A nanobody against a putative acetyltransferase

This site on a putative acetyltransferase from Pseudomonadota mixes nonpolar side chains with acids, amides and accessible backbone groups. A binder has to cover the greasy parts while offering hydrogen bonds to the polar groups it shields from water. All structures and outcomes here come from computation, with designs compared by interface score, and none was measured in an experiment.

Target sequence: MIQIRNEIRPIRNEDTETLVAIWLEASQFAHSFLGQERLQLQSEQVRDIYLKQAENWVILENGQPAGFIGLMDQFIGGLFIDTKIHGKGLGRQLLDHALELKKTLSLEVYALNTQAHSFYLRNGFTETARDPQDGEGLPFEVIHMSRDL

Starting nanobody: EVQLVESGGGVVQPGRSLRLSCAASGFTISKSFMHWVRQAPGKGLEWIGNILTSGTINYNPSLKSLVTISRDDSTNTLYLQMNSLRAEDTAIYYCARYDPSGGGFDPGTFYWGKGTLVTVSS

Computed backbone of the complex, before any changes:
Amino acid sequence: MIQIRNEIRPIRNEDTETLVAIWLEASQFAHSFLGQERLQLQSEQVRDIYLKQAENWVILENGQPAGFIGLMDQFIGGLFIDTKIHGKGLGRQLLDHALELKKTLSLEVYALNTQAHSFYLRNGFTETARDPQDGEGLPFEVIHMSRDL
Amino acid sequence: EVQLVESGGGVVQPGRSLRLSCAASGFTISKSFMHWVRQAPGKGLEWIGNILTSGTINYNPSLKSLVTISRDDSTNTLYLQMNSLRAEDTAIYYCARYDPSGGGFDPGTFYWGKGTLVTVSS
């Protein structure tokens, strides 16, 4: 069986608006518990700050950006896949790419985001700690996870 | 309560240097991702650089030759050294903490100070 792998490359300036749109759609779907006010504040910061400060790798589907992973050293700052693209393993491919680059990965995920938590468990991450509050001090439990190559 | 207080801004002449400080309380800056960001009048946010928990420092490539970021863990203070200031460097300078909570499938959140104004004019 020949396995087709999607192209992964560093972010380019022309990707910006597409990646912001991917982030927004994914975040509205996954993070409604945080409220729309917090999500709107974050959208301005993604364009102007997050995409500029992180080491971003973009995965392509049919030549178009379909997802990205943002890294801060070995820490996964975010992993986002176009919600309209299913069954292609894009998230796993980005994760495998990052693991090969960094040799170890770590992240934090809200416990309420059970889809993300399960995704990382299935991809070989283990829990290392839990905090009963998020970084704002709100009562949203955060799970710390890590994986070594 | 998390607080970030920037200081050191003011009016400076072109060509001069200026050092900004950010005093942090309510958290340990060496265990956080810390950033400097600026906003010129009528413009969007411009990321200047960061220092990661590892001590790794990254800069906006367009500003790399003009700025130096440092952190004093004993006083829980972040610094921004700016050199050879120009009129286009006039902006409000913000210290920010990046909270990675939910960063897996979820972007983190930036927590901002009130900012300190730097005006570069003759």

Numbering runs sequentially along each chain, without an antibody scheme, and every change is to the binder. Its CDR3 loop lies against the target's strands, making backbone hydrogen bonds through Gly103 and Gly104. Binder Phe33, Leu52 and Tyr98 gather around target Met72, while framework residues cover target Ile49. Each trial is compared with the reference, the best design so far.

Trial 1 combines His35→Arg, Asn50→Ser and Gly108→His, and is far inferior by the score. In the reference, binder His35 rests against target Gln53, binder Asn50 hydrogen-bonds to it, and binder Gly108 grazes target Gln42. The variant cannot be placed reliably, so disruption around that Gln53 is only one possible cause.

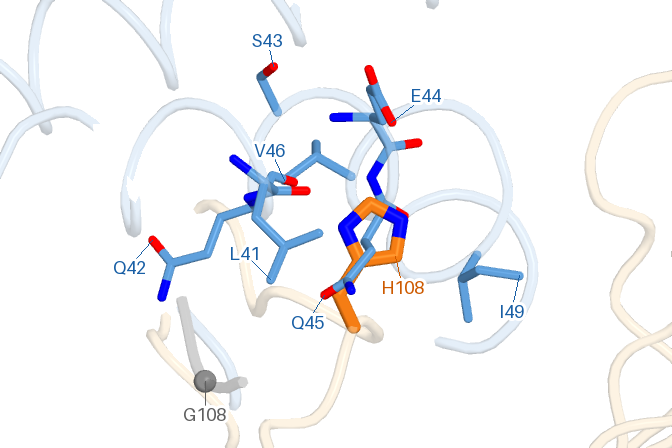
Gly108→His laid onto the earlier pose near target Gln42 and Gln45, with the old residue gray, the new one orange and the target's residues blue. Each close-up shows one of several predicted models, with close polar atoms joined by dashes; the description keeps to bonds found in a majority of the models.

Trial 2, Leu52→Lys, is strongly disfavored by the calculation. This CDR2 leucine lies against target Met72. No dependable structure emerges for the lysine, but its charge plausibly suits that nonpolar neighbor poorly.

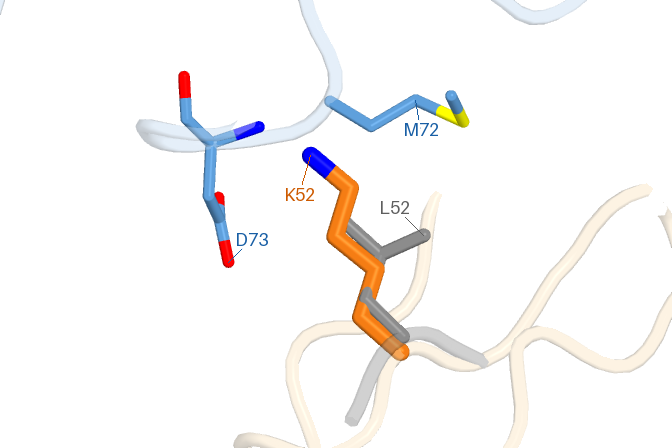
Leu52→Lys laid onto the earlier pose, beside target Met72 and Asp73.

Trial 3 makes Ser54→Asp, Tyr98→Phe and Gly102→Ala, and is far inferior by the score. Binder Ser54 hydrogen-bonds to target Asp73, which an aspartate might repel. Binder Tyr98 bonds to the backbone of target Gly77, and phenylalanine lacks its hydroxyl. Binder Gly102 makes little contact. With the variant's placement uncertain, the causes cannot be separated.

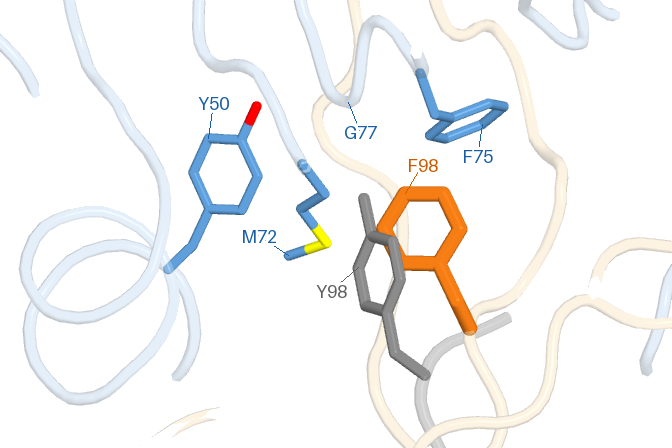
Tyr98→Phe among target Tyr50, Met72, Phe75 and Gly77.

Trial 4 pairs Pro100→Leu with Thr109→Tyr, and the calculation strongly disfavors it. Binder Pro100 sits on target Phe75, while binder Thr109 only brushes target Glu136. The variant has no trustworthy pose; losing proline's rigidity or adding a bulky ring may upset CDR3.

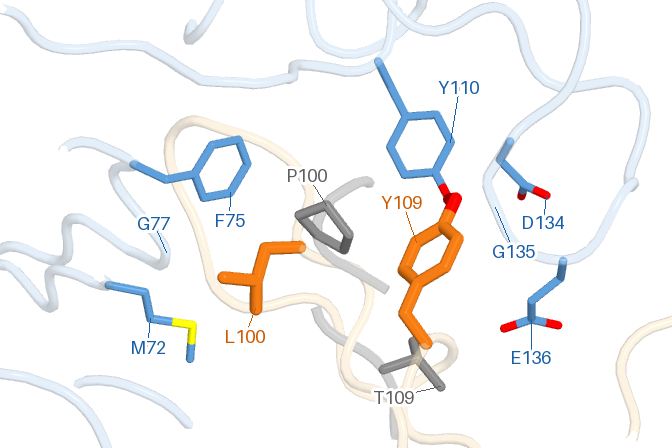
Pro100→Leu and Thr109→Tyr, with target Phe75, Gly135 and Glu136.

Trial 5, Phe105→Val, is inferior by the score. The CDR3 ring lies against target Ala116 and Phe119 on a helix. Valine may be too short to fill that space, though there is no reliable model to confirm it.

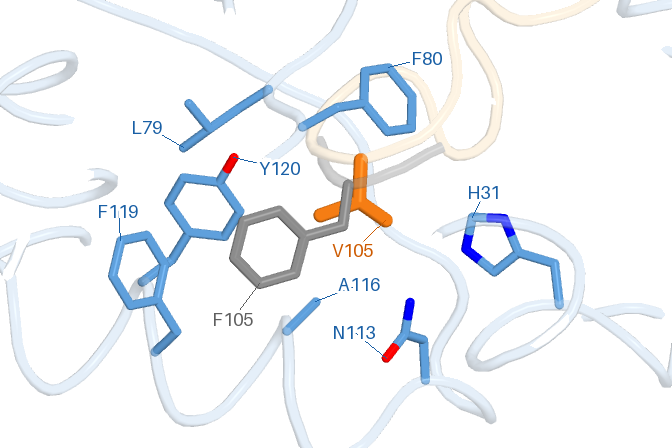
Phe105→Val near target Leu79, Ala116, Phe119 and Tyr120.

Trial 6, Ser101→Lys, is superior by the score. The CDR3 serine touches target Tyr110 and hydrogen-bonds to the backbone of target Gly135. Lysine gives up that bond, but both lies against the tyrosine and hydrogen-bonds to it. Its charge may also suit the nearby target acids Glu108 and Asp134. Lys101 joins the reference.

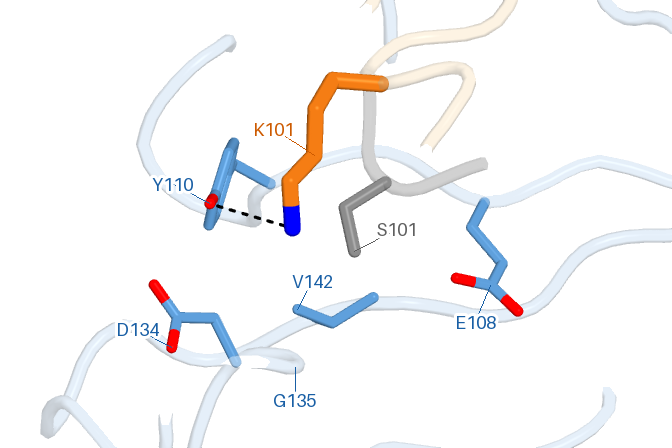
Ser101→Lys with target Glu108, Tyr110, Asp134 and Gly135.

Trial 7 brings Phe33→Tyr and Tyr98→Leu, and is strongly disfavored by the calculation. Binder residue 33 keeps target Phe75 but loses Met72. Binder residue 98 leaves target Tyr50 and Met72, scarcely reaching Gln53, and the nanobody moves. Uncovering the methionine is a likely cost, to which either change could contribute.

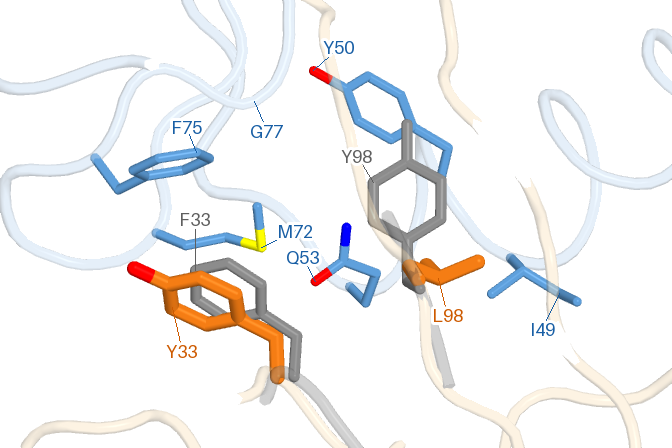
Phe33→Tyr and Tyr98→Leu around target Tyr50, Met72 and Phe75.

Trial 8, with Gly103→Gln and Tyr111→Lys, is inferior by the score. The glutamine trades glycine's hydrogen bonds to target Glu108 and Tyr120 for a bond to the Leu79 backbone and some packing. The lysine loses tyrosine's hold on target Glu136. As the binder shifts, its Lys101 gains a salt bridge to target Glu108, but its Phe105 leaves target Ala116 and Phe119. The losses apparently outweigh the gains.

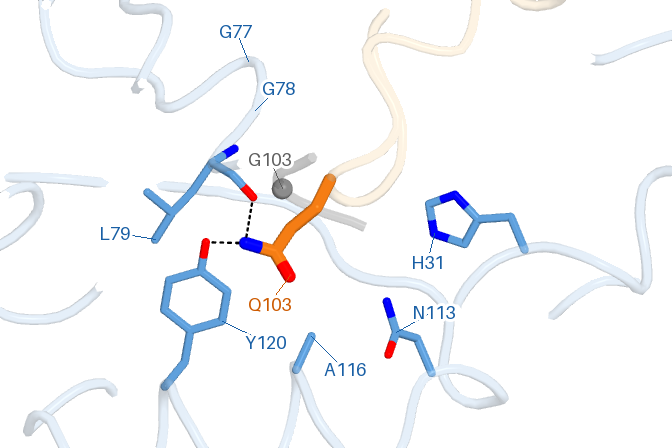
Gly103→Gln near target Gly78, Leu79 and Tyr120.

Trial 9 combines His35→Phe, Ser54→Lys and Asp106→Ser, and the calculation favors it. In CDR1, phenylalanine keeps target Gln53 and adds the nonpolar Ile49 and Met72. In CDR2, lysine hydrogen-bonds to target Gln74 in place of Asp73. In CDR3, serine retains a bond to target Asn113 and adds one to His31. Any of these could help, and all three enter the reference.

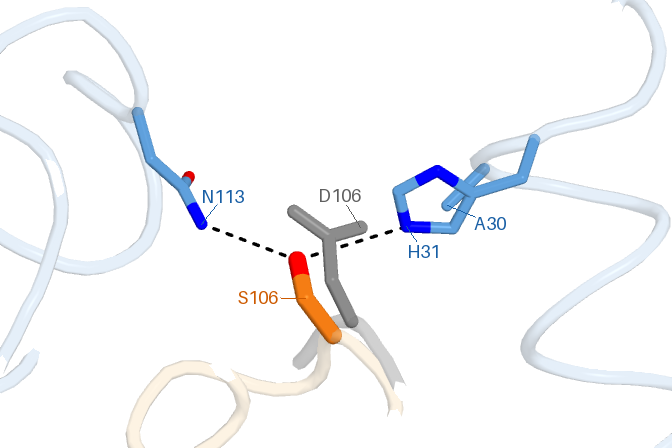
Asp106→Ser with target Ala30, His31 and Asn113.

Trial 10, Leu52→Trp, is disfavored by the calculation. Both side chains touch target Met72 and Asp73. Elsewhere, two binder prolines gain contacts, but binder Phe35 loses target Met72, binder Trp47 loses target Ile49, and binder Arg97 loses its bond to target Gly135. The larger ring seems to unsettle the rest of this interface.

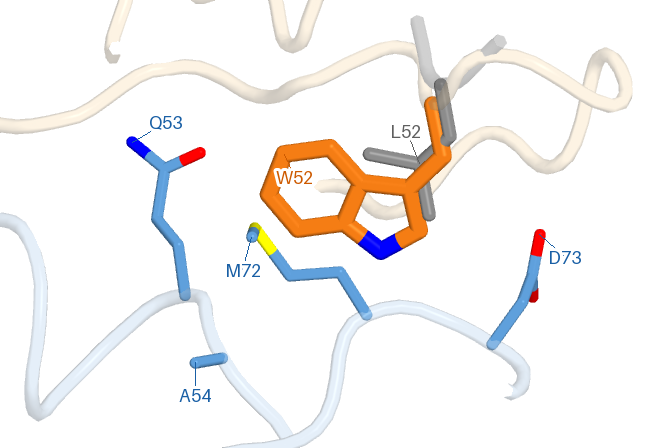
Leu52→Trp beside target Gln53, Met72 and Asp73.

In trial 11, Arg97→Leu is far inferior by the score. At the base of CDR3, arginine rests on target Gly135 and hydrogen-bonds to its backbone. Leucine makes no lasting contact and the binder repositions, suggesting that the long polar side chain helps to seat the loop.

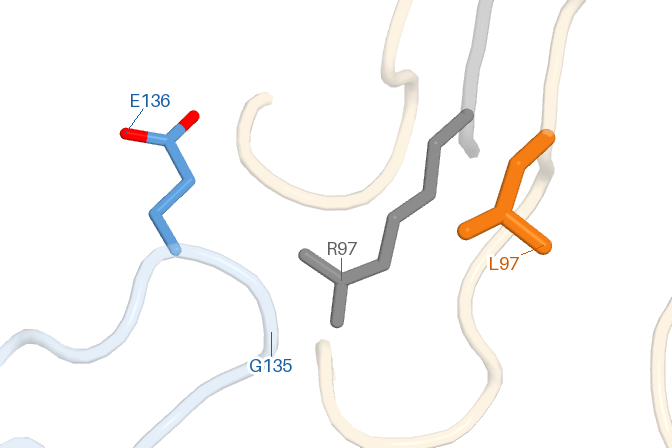
Arg97→Leu near target Gly135 and Glu136.

Trial 12 makes Phe33→Val, which the calculation strongly disfavors. The CDR1 ring spans target Met72 and Phe75, whereas valine hardly reaches the methionine. Nonpolar character without reach appears insufficient here.

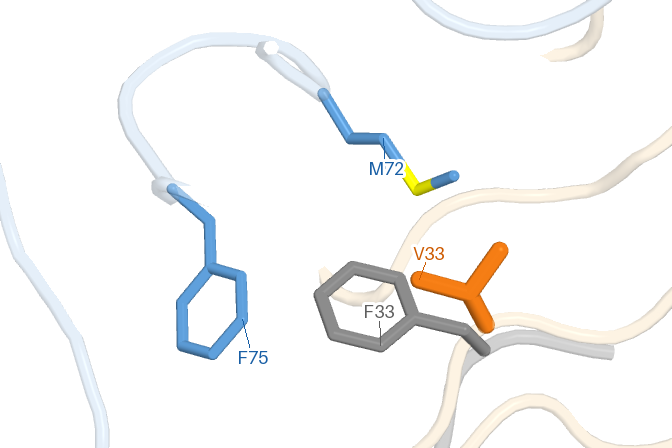
Phe33→Val with target Met72 and Phe75.

Trial 13 combines Leu52→His, Gly103→Met and Ser106→Met, and is far inferior by the score. In the reference, the leucine touches target Met72 and Asp73, the glycine's backbone bonds to target Tyr120, and the serine bonds to target His31 and Asn113. The methionines may crowd CDR3, but the variant's pose is too uncertain to tell.

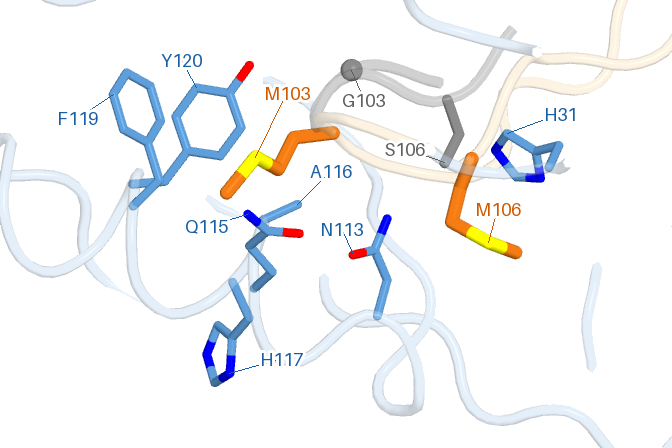
Gly103→Met and Ser106→Met laid onto the earlier pose, near target His31, Asn113 and Tyr120.

Trial 14, Leu52→Trp with Lys54→Ser, is inferior by the score. Tryptophan keeps target Met72 and exchanges Asp73 for Gln53, while serine bonds to target Asp73 instead of Gln74. Binder Phe35 and Trp47 again lose nonpolar contacts, which may contribute.

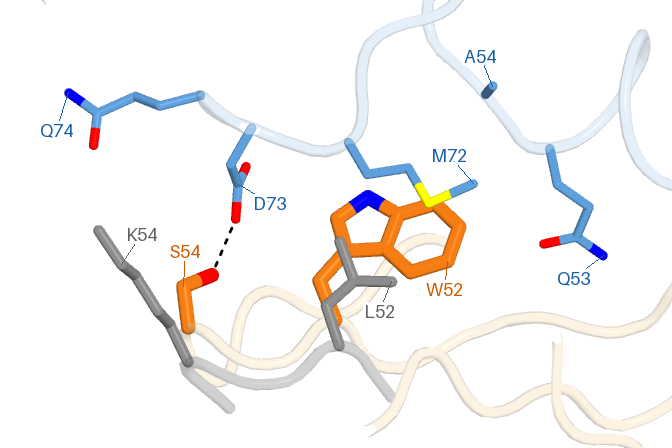
Leu52→Trp and Lys54→Ser with target Gln53, Met72, Asp73 and Gln74.

Trial 15 makes Lys54→Ser alone, and the calculation disfavors it. The hydrogen bond returns from target Gln74 to Asp73, and binder Phe35 slips off target Met72. This reversal isolates one change from trial 9 and indicates that Lys54 contributes in itself, perhaps through its reach and its charge near an acid.

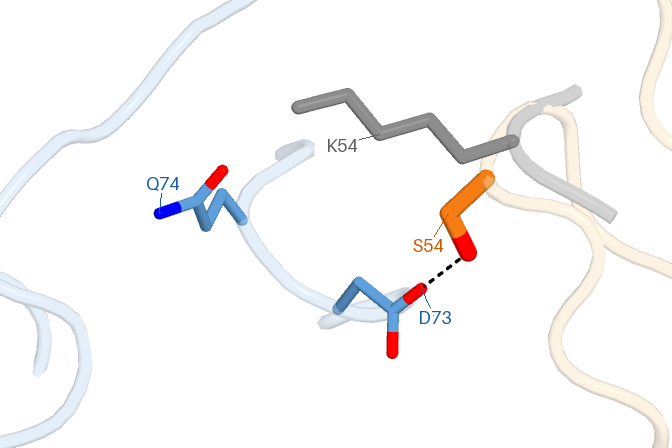
Lys54→Ser beside target Asp73 and Gln74.

Trial 16 brings Leu52→Trp, Gly104→Thr and Phe105→Asp, and is inferior by the score. Tryptophan adds target Gln53, and threonine settles against target Leu79, Phe119 and Tyr120. Aspartate touches target Ala26 and bonds backbone to backbone with Leu79, but forfeits the ring's packing on target Leu79, Ala116 and Phe119. Binder Phe35 and Trp47 also lose contacts. A new salt bridge from binder Lys101 to target Glu136 apparently cannot compensate.

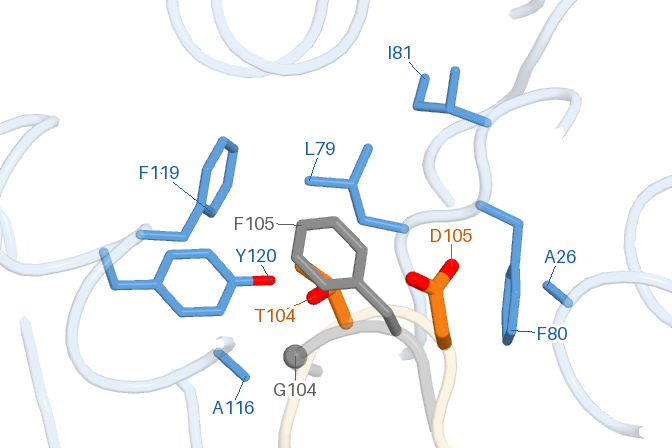
Gly104→Thr and Phe105→Asp among target Ala26, Leu79, Phe119 and Tyr120.

Trial 17 pairs Leu52→Trp with Gly102→Asp, and is superior by the score. Tryptophan again adds target Gln53. Where glycine only skims the surface, aspartate pairs its backbone with that of target Glu108, lies against target Val109, and hydrogen-bonds to target Asn113 and the Tyr110 backbone. Binder Gly104 gains a backbone bond to target Leu79, though some contacts outside CDR3 are lost. Since Leu52→Trp alone is disfavored, the gain points to Asp102, by itself or in concert with the tryptophan. Both changes are kept.

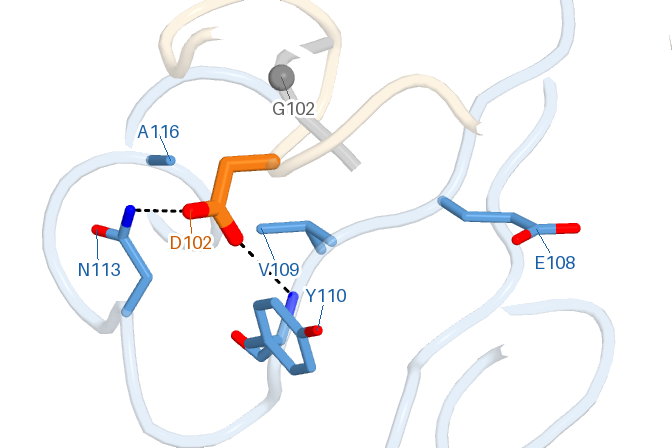
Gly102→Asp with target Glu108, Val109, Tyr110 and Asn113.

That design is the best overall, far superior to the start by the score, with a confidently predicted interface. It carries His35→Phe, Leu52→Trp, Ser54→Lys, Ser101→Lys, Gly102→Asp and Asp106→Ser.

Final nanobody: EVQLVESGGGVVQPGRSLRLSCAASGFTISKSFMFWVRQAPGKGLEWIGNIWTKGTINYNPSLKSLVTISRDDSTNTLYLQMNSLRAEDTAIYYCARYDPKDGGFSPGTFYWGKGTLVTVSS

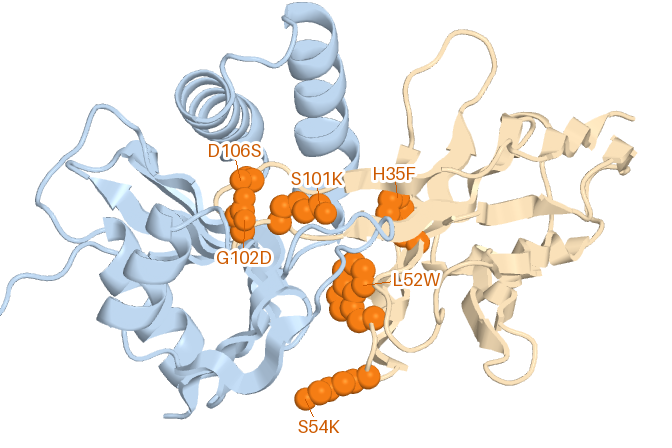
The whole final complex, with the target pale blue, the binder pale orange and side chains that differ from the start as orange spheres.

The predictions favor aromatic cover for this target's nonpolar patches: binder Phe33 on target Met72 and Phe75, binder Tyr98 on target Tyr50 and Met72, and binder Phe105 on target Leu79, Ala116 and Phe119. At polar spots they favor binder Lys54, Lys101 and Asp102, which hydrogen-bond to target Gln74, Tyr110 and Asn113 respectively. Binder Phe35 and Ser106 are supported only as part of a group, and Trp52 only alongside Asp102. Arginine is preferred to leucine at binder position 97, although the final contacts do not show why.

The predictions argue against shrinking the binder's rings at 33 and 105 or placing lysine at 52, beside target Met72. More tentatively, since the evidence comes from combined changes, they favor keeping binder Pro100, Gly103 and Gly104, so that CDR3 can stay close to the target's strands and bond to them backbone to backbone.